Modelled replacements in a nanobody against a DUF35 protein

The surface this nanobody covered was a patch of strands and loops, rich in charged side chains, on a DUF35 domain-containing protein from Prauserella shujinwangii. All structures were computed, and every change in binding reflects how a structure prediction model rated the variant's interface, with nothing measured.

Target sequence: MTSPLRVIGADRVDIEGDQVSLLITRCLDCASSWFPAREQCSRCGGTRVDGDRISGQGTVYASTTVHIGAGAFPTPYALSYVDVEDIRLLAHTRSVRPLAPGTPVVLVLGEVGADGTGALWSYVAVPRTDGEVA

Starting nanobody: QVQLVESGGALVQPGGSLRLSCAASGFTVSRRTVRWYRQAPGKEREWVAGMSYSGSVISYEDSVKGRFTISRDDARNTVYLQMNSLKPEDTAVYYCNVERFDEYWGQGTQVTVSS

Folding the sequences together gives this model.
């Protein structure tokens, strides 16, 4: 028996190997989509919602380097807003260098820091190139 | 420049049919949430129909289910609302809404159902 990885937001995603998919809500009243998944639509307030699972492939909307941040994440590191379908989410980037807007990325499981109980993992954005990640 | 233009609104008798069109320019309607709203005089704008980003969710307000159909033609960059079995209470200005992060509205097209 091995200790499970400590994954930040593990209940918000589905992980197969190191590949990450988002668990989202789709509103059956107004057709909007939400991440993290929730029981009530944030646009219209409706409670008729359905779950869905979407690929972690997206594009960078914005990216920046964090030089002074939370104690669990060694600085410097890069954070990116990533657009996946009609969802915009914040993810660590696998490097300290920010990514250019429009860069194709995929979300993968990656180590992002540590605290007193050990390594912390999260979904991280990695640039996609032809033949690198499917 | 970005624009949504509705058309197809008309005066029709009860039981009649209309197809509303919503043509987009300056952006594509594919891979965006598309919705129809309507507003009768003196009332608040109400949601009528919606289609999600991927098209996986298509939903309707209860009073129009079975009578109205939302669709999207990516090749013509146009959203449609097919309205069948029209009733006097369907009389309203109909508005097209398209959203992915930014939200766009059309100017509206008048539908009048009267004998």
């Amino acid at each position: 028996m091995t200790s499970p990885l400590r994954v930040i937001g593990a209940d918000r995603v589905d992980i197969e190997g190191d590949q990450v998919s988002l668990l989202i809500t789709r509103c059956l009243d107004c057709a909007s989509s939400w991440f993290p998944a929730r029981e009530q639509c944030s646009r219209c307030g409706g409670t008729r919602v359905d779950g869905d699972r979407i690929s972690g492939q997206g594009t960078v909307y914005a990216s920046t380097t964090v030089h002074i941040g939370a104690g669990a994440f060694p600085t410097p590191y890069a954070l990116s807003y990533v657009d996946v379908e009609d969802i915009r989410l914040l993810a660590h980037t696998r490097s300290v260098r920010p990514l250019a807007p429009g860069t194709p990325v995929v979300l993968v499981l990656g180590e992002v820091g540590a605290d007193g109980t050990g390594a912390l993992w999260s979904y991280v954005a990695v640039p996609r190139t032809d033949g690198e990640v499917a | 420049q970005v624009q949504l233009v509705e058309s197809g609104g008309a005066l029709v008798q009860p039981g009649g049919s209309l197809r509303l069109s919503c043509a987009a320019s300056g952006f594509t309607v594919s891979r965006r949430t598309v919705r129809w709203y309507r507003q009768a005089p003196g009332k608040e704008r109400e949601w009528v129909a919606g289609m999600s980003y991927s098209g996986s969710v298509i939903s309707y307000e209860d009073s129009v289910k079975g009578r109205f159909t939302i669709s999207r033609d990516d090749a013509r960059n146009t959203v449609y609302l097919q309205m069948n079995s029209l009733k006097p209470e369907d009389t309203a200005v109909y508005y097209c809404n398209v959203e992915r992060f930014d939200e766009y509205w059309g100017q509206g097209t008048q539908v009048t159902v009267s004998s």

Residues are numbered sequentially along each chain, without an antibody numbering scheme. On the target, the site comprised the stretch from R26 to S32, the nearby R43 and R48, and a largely acidic segment running from D83 to R88. Each step was made on the incumbent, the best design up to that point, and compared with it.

Step 1. S52→P changed a CDR2 serine that rested against the target's A31. Predicted affinity decreased, and the starting design remained the incumbent. Proline still touched A31, but the binder's S56 lost its hydrogen bond to target R26, and V57 lost its packing on the same arginine. Proline restricts the backbone, so it may have bent the loop away from R26.

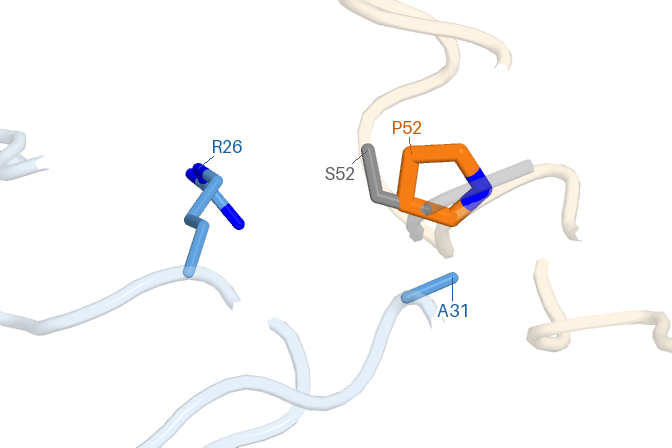
S52→P near target R26 and A31, with the old side chain in gray, the new one in orange and target residues in blue. Throughout, dashed lines are the polar contacts of just the one model drawn; the description keeps to bonds found in a majority of the models.

Step 2. S52→P + E99→L paired that proline with a replacement in CDR3, where E99 formed a salt bridge with target R43. The variant scored far below the incumbent, and the model could not place it with confidence. Since proline alone had cost less, losing the glutamate probably added to the damage: leucine cannot balance an arginine's charge.

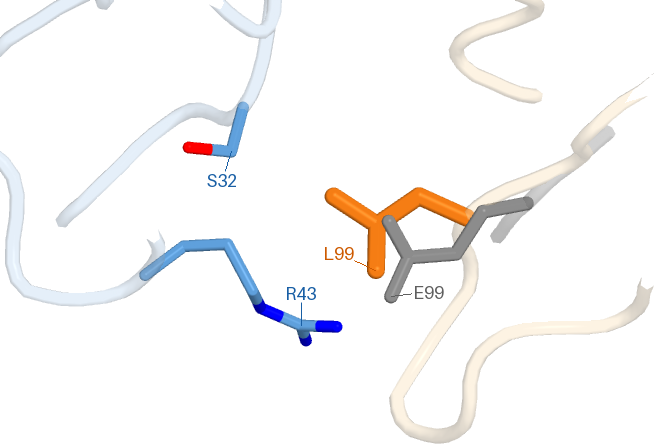
E99→L, with target S32 and R43.

Step 3. F101→Q altered the CDR3 phenylalanine that lay against target D83, D86, I87 and R88. By the model, this nanobody was much less likely to bind, and no reliable complex emerged. Even charged residues offer nonpolar carbons for a ring to lie on, and a flexible, polar glutamine was presumably a poor substitute.

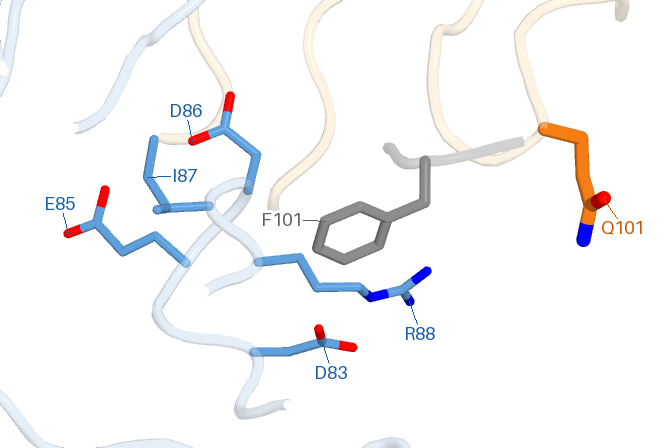
F101→Q overlaid on the earlier pose, with target D83 and E85 to R88.

Step 4. V29→I added a carbon to a CDR1 residue that had no consistent contact with the target. The replacement was predicted to be very harmful, leaving the binding position uncertain. Contacts do not explain this, although a larger side chain might have disturbed the packing that shapes CDR1.

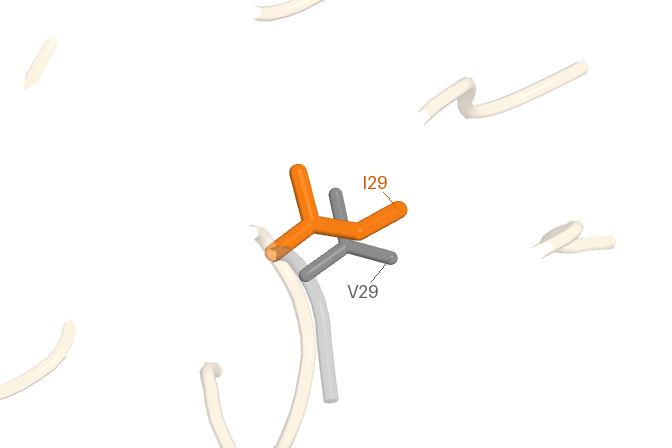
V29→I, with no target residue near enough to be drawn.

Step 5. S56→D + R100→K involved CDR2 and CDR3. The binder's S56 hydrogen-bonded to target R26, while its R100 hydrogen-bonded to the backbone of target E85 and leaned on D86. Predicted affinity fell sharply, with no dependable pose. Aspartate beside an arginine looks reasonable, and lysine keeps a positive charge, but both alter hydrogen-bond geometry. Either could have been responsible.

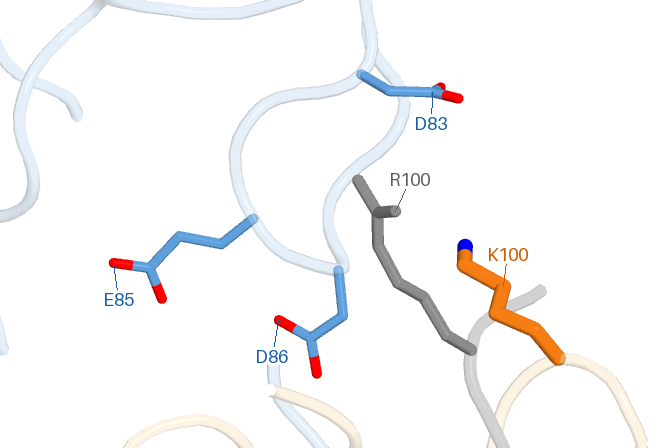
R100→K overlaid on the earlier pose, with target D83, E85 and D86.

Step 6. F101→N put a short amide in place of the ring that covered target D83 and D86 to R88. It scored far below the incumbent and did not dock convincingly. Like glutamine, asparagine probably lacked the broad, flat face needed there.

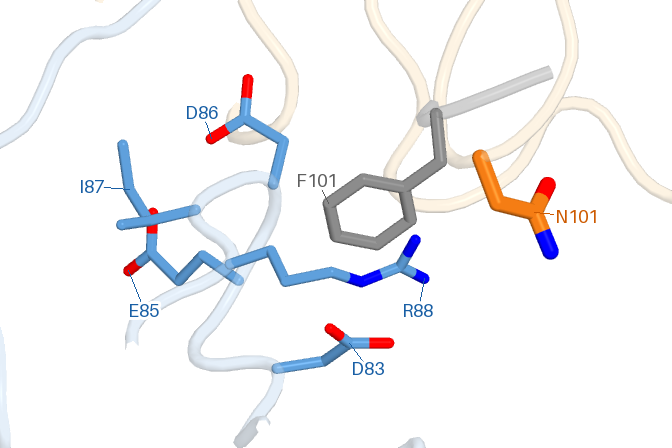
F101→N overlaid on the earlier pose, with target D83 and E85 to R88.

Step 7. R100→S + F101→L changed neighbouring CDR3 residues, the arginine that reached target E85 and D86 and the phenylalanine that lay across D83 and D86 to R88. Together they were predicted to be very harmful, and the model settled on no clear arrangement. Both side chains became smaller, which may have left the acidic segment poorly covered, but this step could not separate their effects.

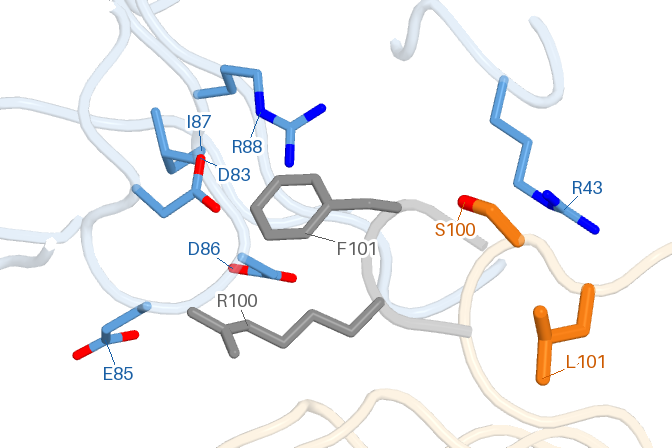
R100→S + F101→L overlaid on the earlier pose, with target R43, D83 and E85 to R88.

Step 8. S59→G + F101→V removed a CDR2 side chain and shortened the residue over the target's D83 to R88 segment. The binder's S59 had touched target L28 and hydrogen-bonded to its backbone. The model judged binding far less likely and gave no trustworthy pose. Glycine has no hydroxyl and valine has little reach, so both regions may have suffered.

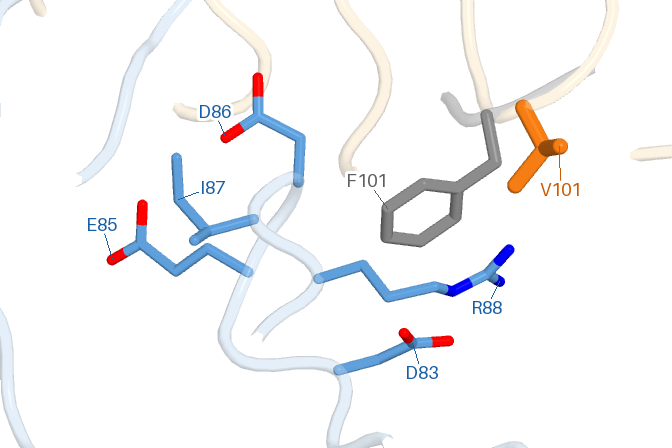
F101→V overlaid on the earlier pose, with target D83 and E85 to R88.

Step 9. F101→L, this time alone, placed an aliphatic side chain where the ring had met target D83, D86, I87 and R88. Predicted affinity dropped steeply, again without a well-defined complex. Leucine was therefore enough to account for step 7, which said little about serine at binder position 100. Hydrophobicity alone apparently could not replace the ring's size and shape.

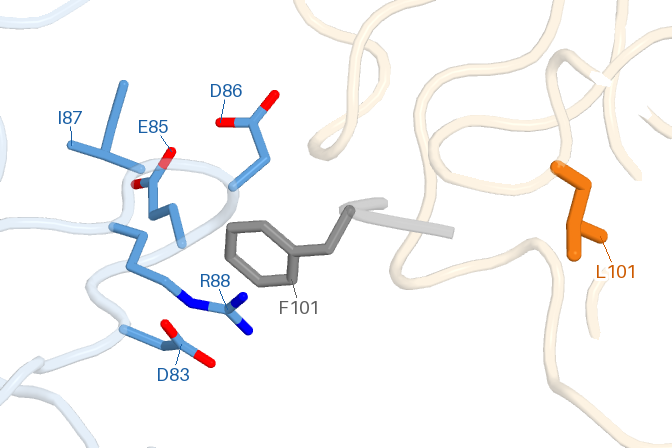
F101→L overlaid on the earlier pose, with target D83 and E85 to R88.

Step 10. R35→Q + Y53→R exchanged one positive charge for another elsewhere. R35 in CDR1 hydrogen-bonded to the backbone of target C30 and lay against R43 despite their like charges, and Y53 in CDR2 rested on target E85 and D86. The pair scored far below the incumbent, with no credible placement. On charge alone both replacements looked attractive, so the original hydrogen bond or aromatic packing may have mattered more.

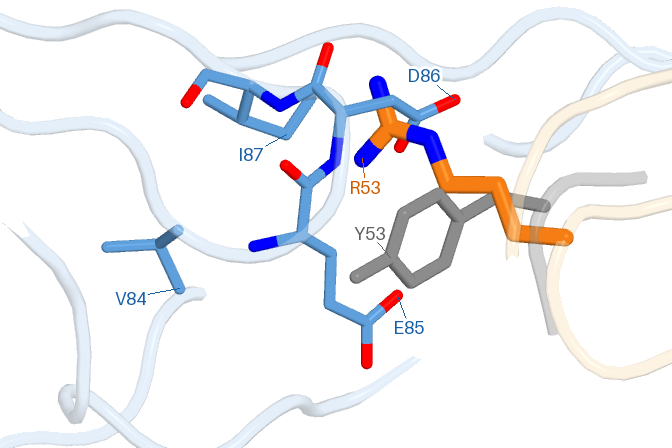
Y53→R overlaid on the earlier pose, with target V84 to I87.

Step 11. N97→G + F101→H changed a CDR3 asparagine that only grazed target R43, along with the ring on target D83 and D86 to R88. The variant was much less likely to bind, by the model, and its pose was unresolved. Histidine is aromatic but smaller and more polar than phenylalanine, and glycine could have loosened the base of the loop. Neither was tested alone.

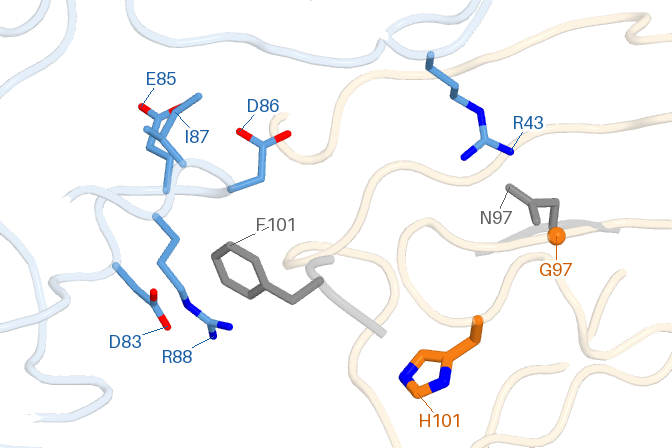
N97→G + F101→H overlaid on the earlier pose, with target R43, D83 and E85 to R88.

Step 12. S52→G + S54→G trimmed two CDR2 serines, the first resting on target A31 and the second just brushing target R26. Predicted affinity increased greatly, and this design became the incumbent. G52 now only skimmed A31, and G54 made no lasting contact. The binder's S56 added packing to its hydrogen bond with R26, while S59 stopped packing on target L28. The glycines may have let the loop settle more comfortably against R26, though the credit belongs to the pair.

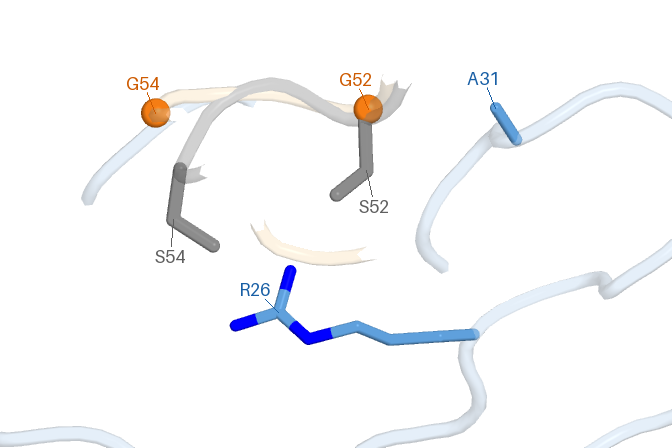
S52→G + S54→G, with target R26 and A31.

Step 13. G52→K + Y53→L put a long, charged side chain at the position skimming target A31 and took away the ring on target E85 and D86. The combination was predicted to be very harmful, and the model found no convincing fit. Lysine may have been crowded or repelled near target R26, and leucine may have covered the acidic loop less well.

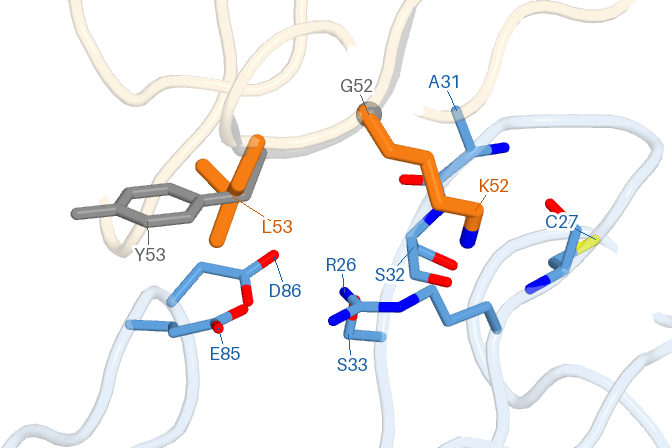
G52→K + Y53→L overlaid on the earlier pose, with target R26, C27, A31 to S33, E85 and D86.

Step 14. Y53→H + E99→W replaced the tyrosine on target E85 and D86 and the glutamate paired with target R43. The result scored far below the incumbent and had no reliable pose. As in step 2, an acid facing R43 had been removed, which is a plausible cause, but the smaller ring at binder position 53 could also have contributed.

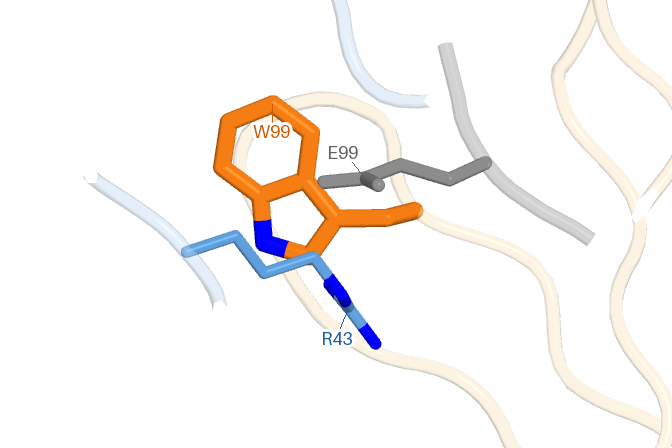
E99→W overlaid on the earlier pose, with target R43.

Step 15. E103→L removed another CDR3 glutamate that formed a salt bridge with target R43. Predicted affinity decreased greatly. Leucine made no regular contact, and the interface rearranged. The binder's R32 gained a salt bridge and its T33 gained hydrogen bonds to target D86, but T33 left target A31. The binder's W47 and R100 also lost their hydrogen bonds to the backbones of target D29 and E85, respectively. The glutamate had probably helped fix the nanobody's orientation, and the new contacts did not make up for it.

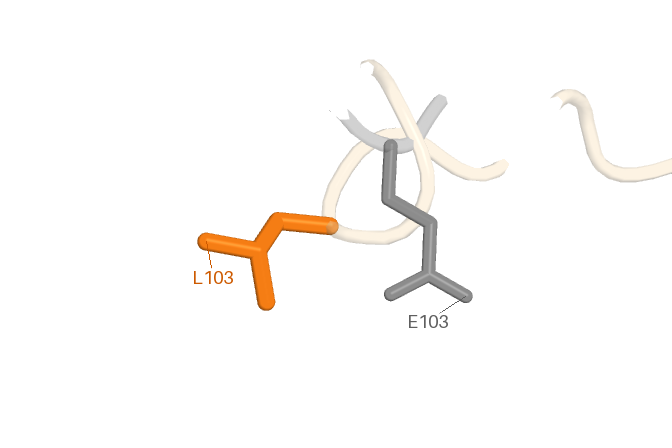
E103→L with the old binder overlaid on the new pose and no target residue near enough to be drawn.

Step 16. F101→Y added a hydroxyl to the ring lying on target D83, D86, I87 and R88. By the model, binding became far less likely, and the complex could not be positioned with any certainty. Aromaticity was evidently not enough either. Taken with the earlier replacements, this suggested a close fit around phenylalanine, with little room for a polar tip.

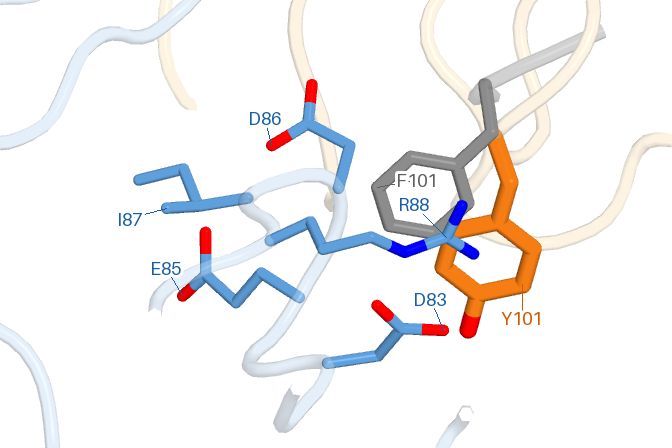
F101→Y, with target D83 and E85 to R88.

Step 17. S59→T added a methyl group to the CDR2 serine that hydrogen-bonded to the backbone of target L28. It was predicted to be helpful and was carried forward in a new incumbent. T59 packed on L28 and hydrogen-bonded to the backbone of target D29 instead, while the binder's V57 moved from target L28 to A31. Threonine likely suited this spot because it offered nonpolar surface to the leucine while keeping a hydroxyl for the backbone.

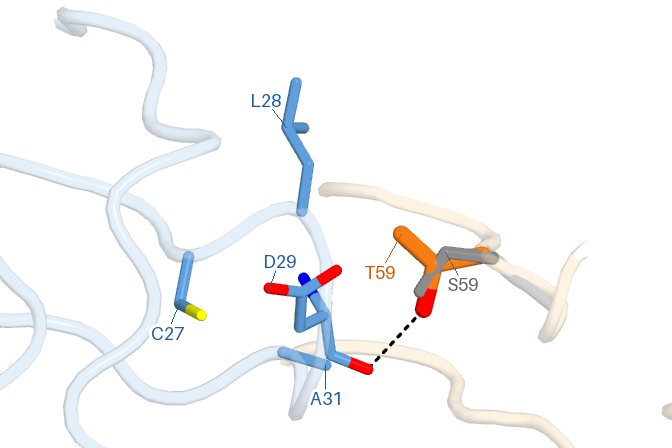
S59→T, with target C27, L28, D29 and A31.

Step 18. G52→F + R100→K placed a ring at the position that lightly touched target A31 and swapped the arginine that reached target E85 and D86. The variant scored far below the incumbent. F52 packed on target R26, A31 and S32, the binder's T33 gained a hydrogen bond to target D86, and its R35 gained contacts with A31. However, K100 made no stable contact, the binder's R35 and Y53 came off target R43 and D86, respectively, and W47 lost its hydrogen bond to target D29. The ring may have wedged the binder out of position, or lysine may have failed to hold the acidic loop.

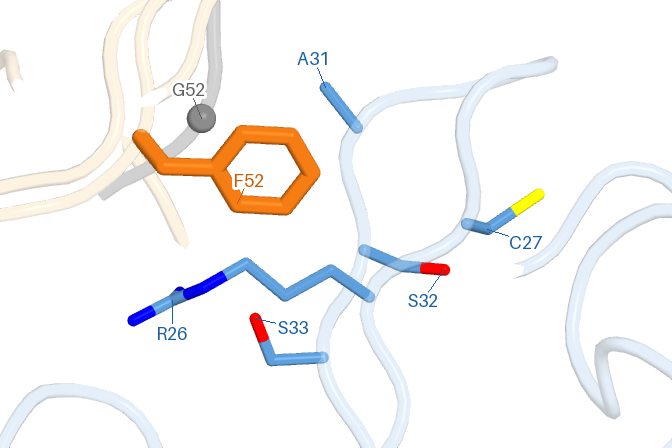
G52→F, with target R26, C27 and A31 to S33.

The best design overall came from step 17 and carried S52→G + S54→G + S59→T. It scored far above the starting nanobody, and its interface was predicted with confidence.

Final nanobody: QVQLVESGGALVQPGGSLRLSCAASGFTVSRRTVRWYRQAPGKEREWVAGMGYGGSVITYEDSVKGRFTISRDDARNTVYLQMNSLKPEDTAVYYCNVERFDEYWGQGTQVTVSS

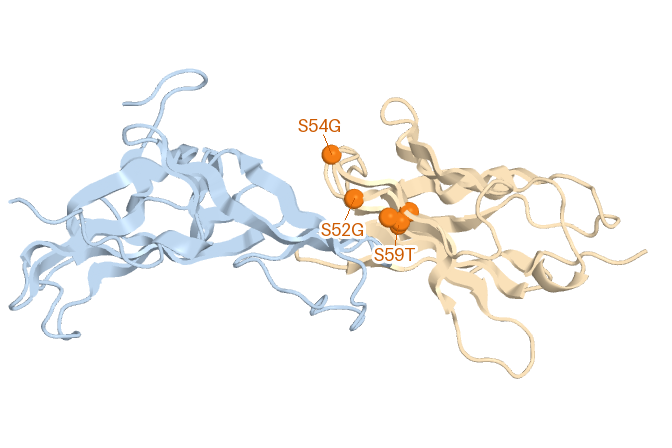
The final complex, with the target in pale blue, the binder in pale orange and side chains that differ from the start as orange spheres.

Against this target, the predictions favored phenylalanine at binder position 101, lying across target D83 and D86 to R88. Polar, aliphatic and even tyrosine replacements there were all strongly disfavored. Target R43 was best met by the binder's acidic E99 and E103, with the cleaner evidence for E103, supported by a hydrogen bond from framework Y37. The binder's Y53 and R100 on target E85 and D86, and its R35 on the C30 backbone, also appeared worth keeping, although they were only changed in combinations.

Along target R26 to A31, the model preferred a CDR2 with glycines at 52 and 54 and threonine at 59, while binder S56 held R26 and framework W47 lay on D29 and C30. It argued against proline at binder position 52, probably against bulky residues there too, and against isoleucine in place of binder V29. New contacts elsewhere did not rescue the variants that gave up established ones.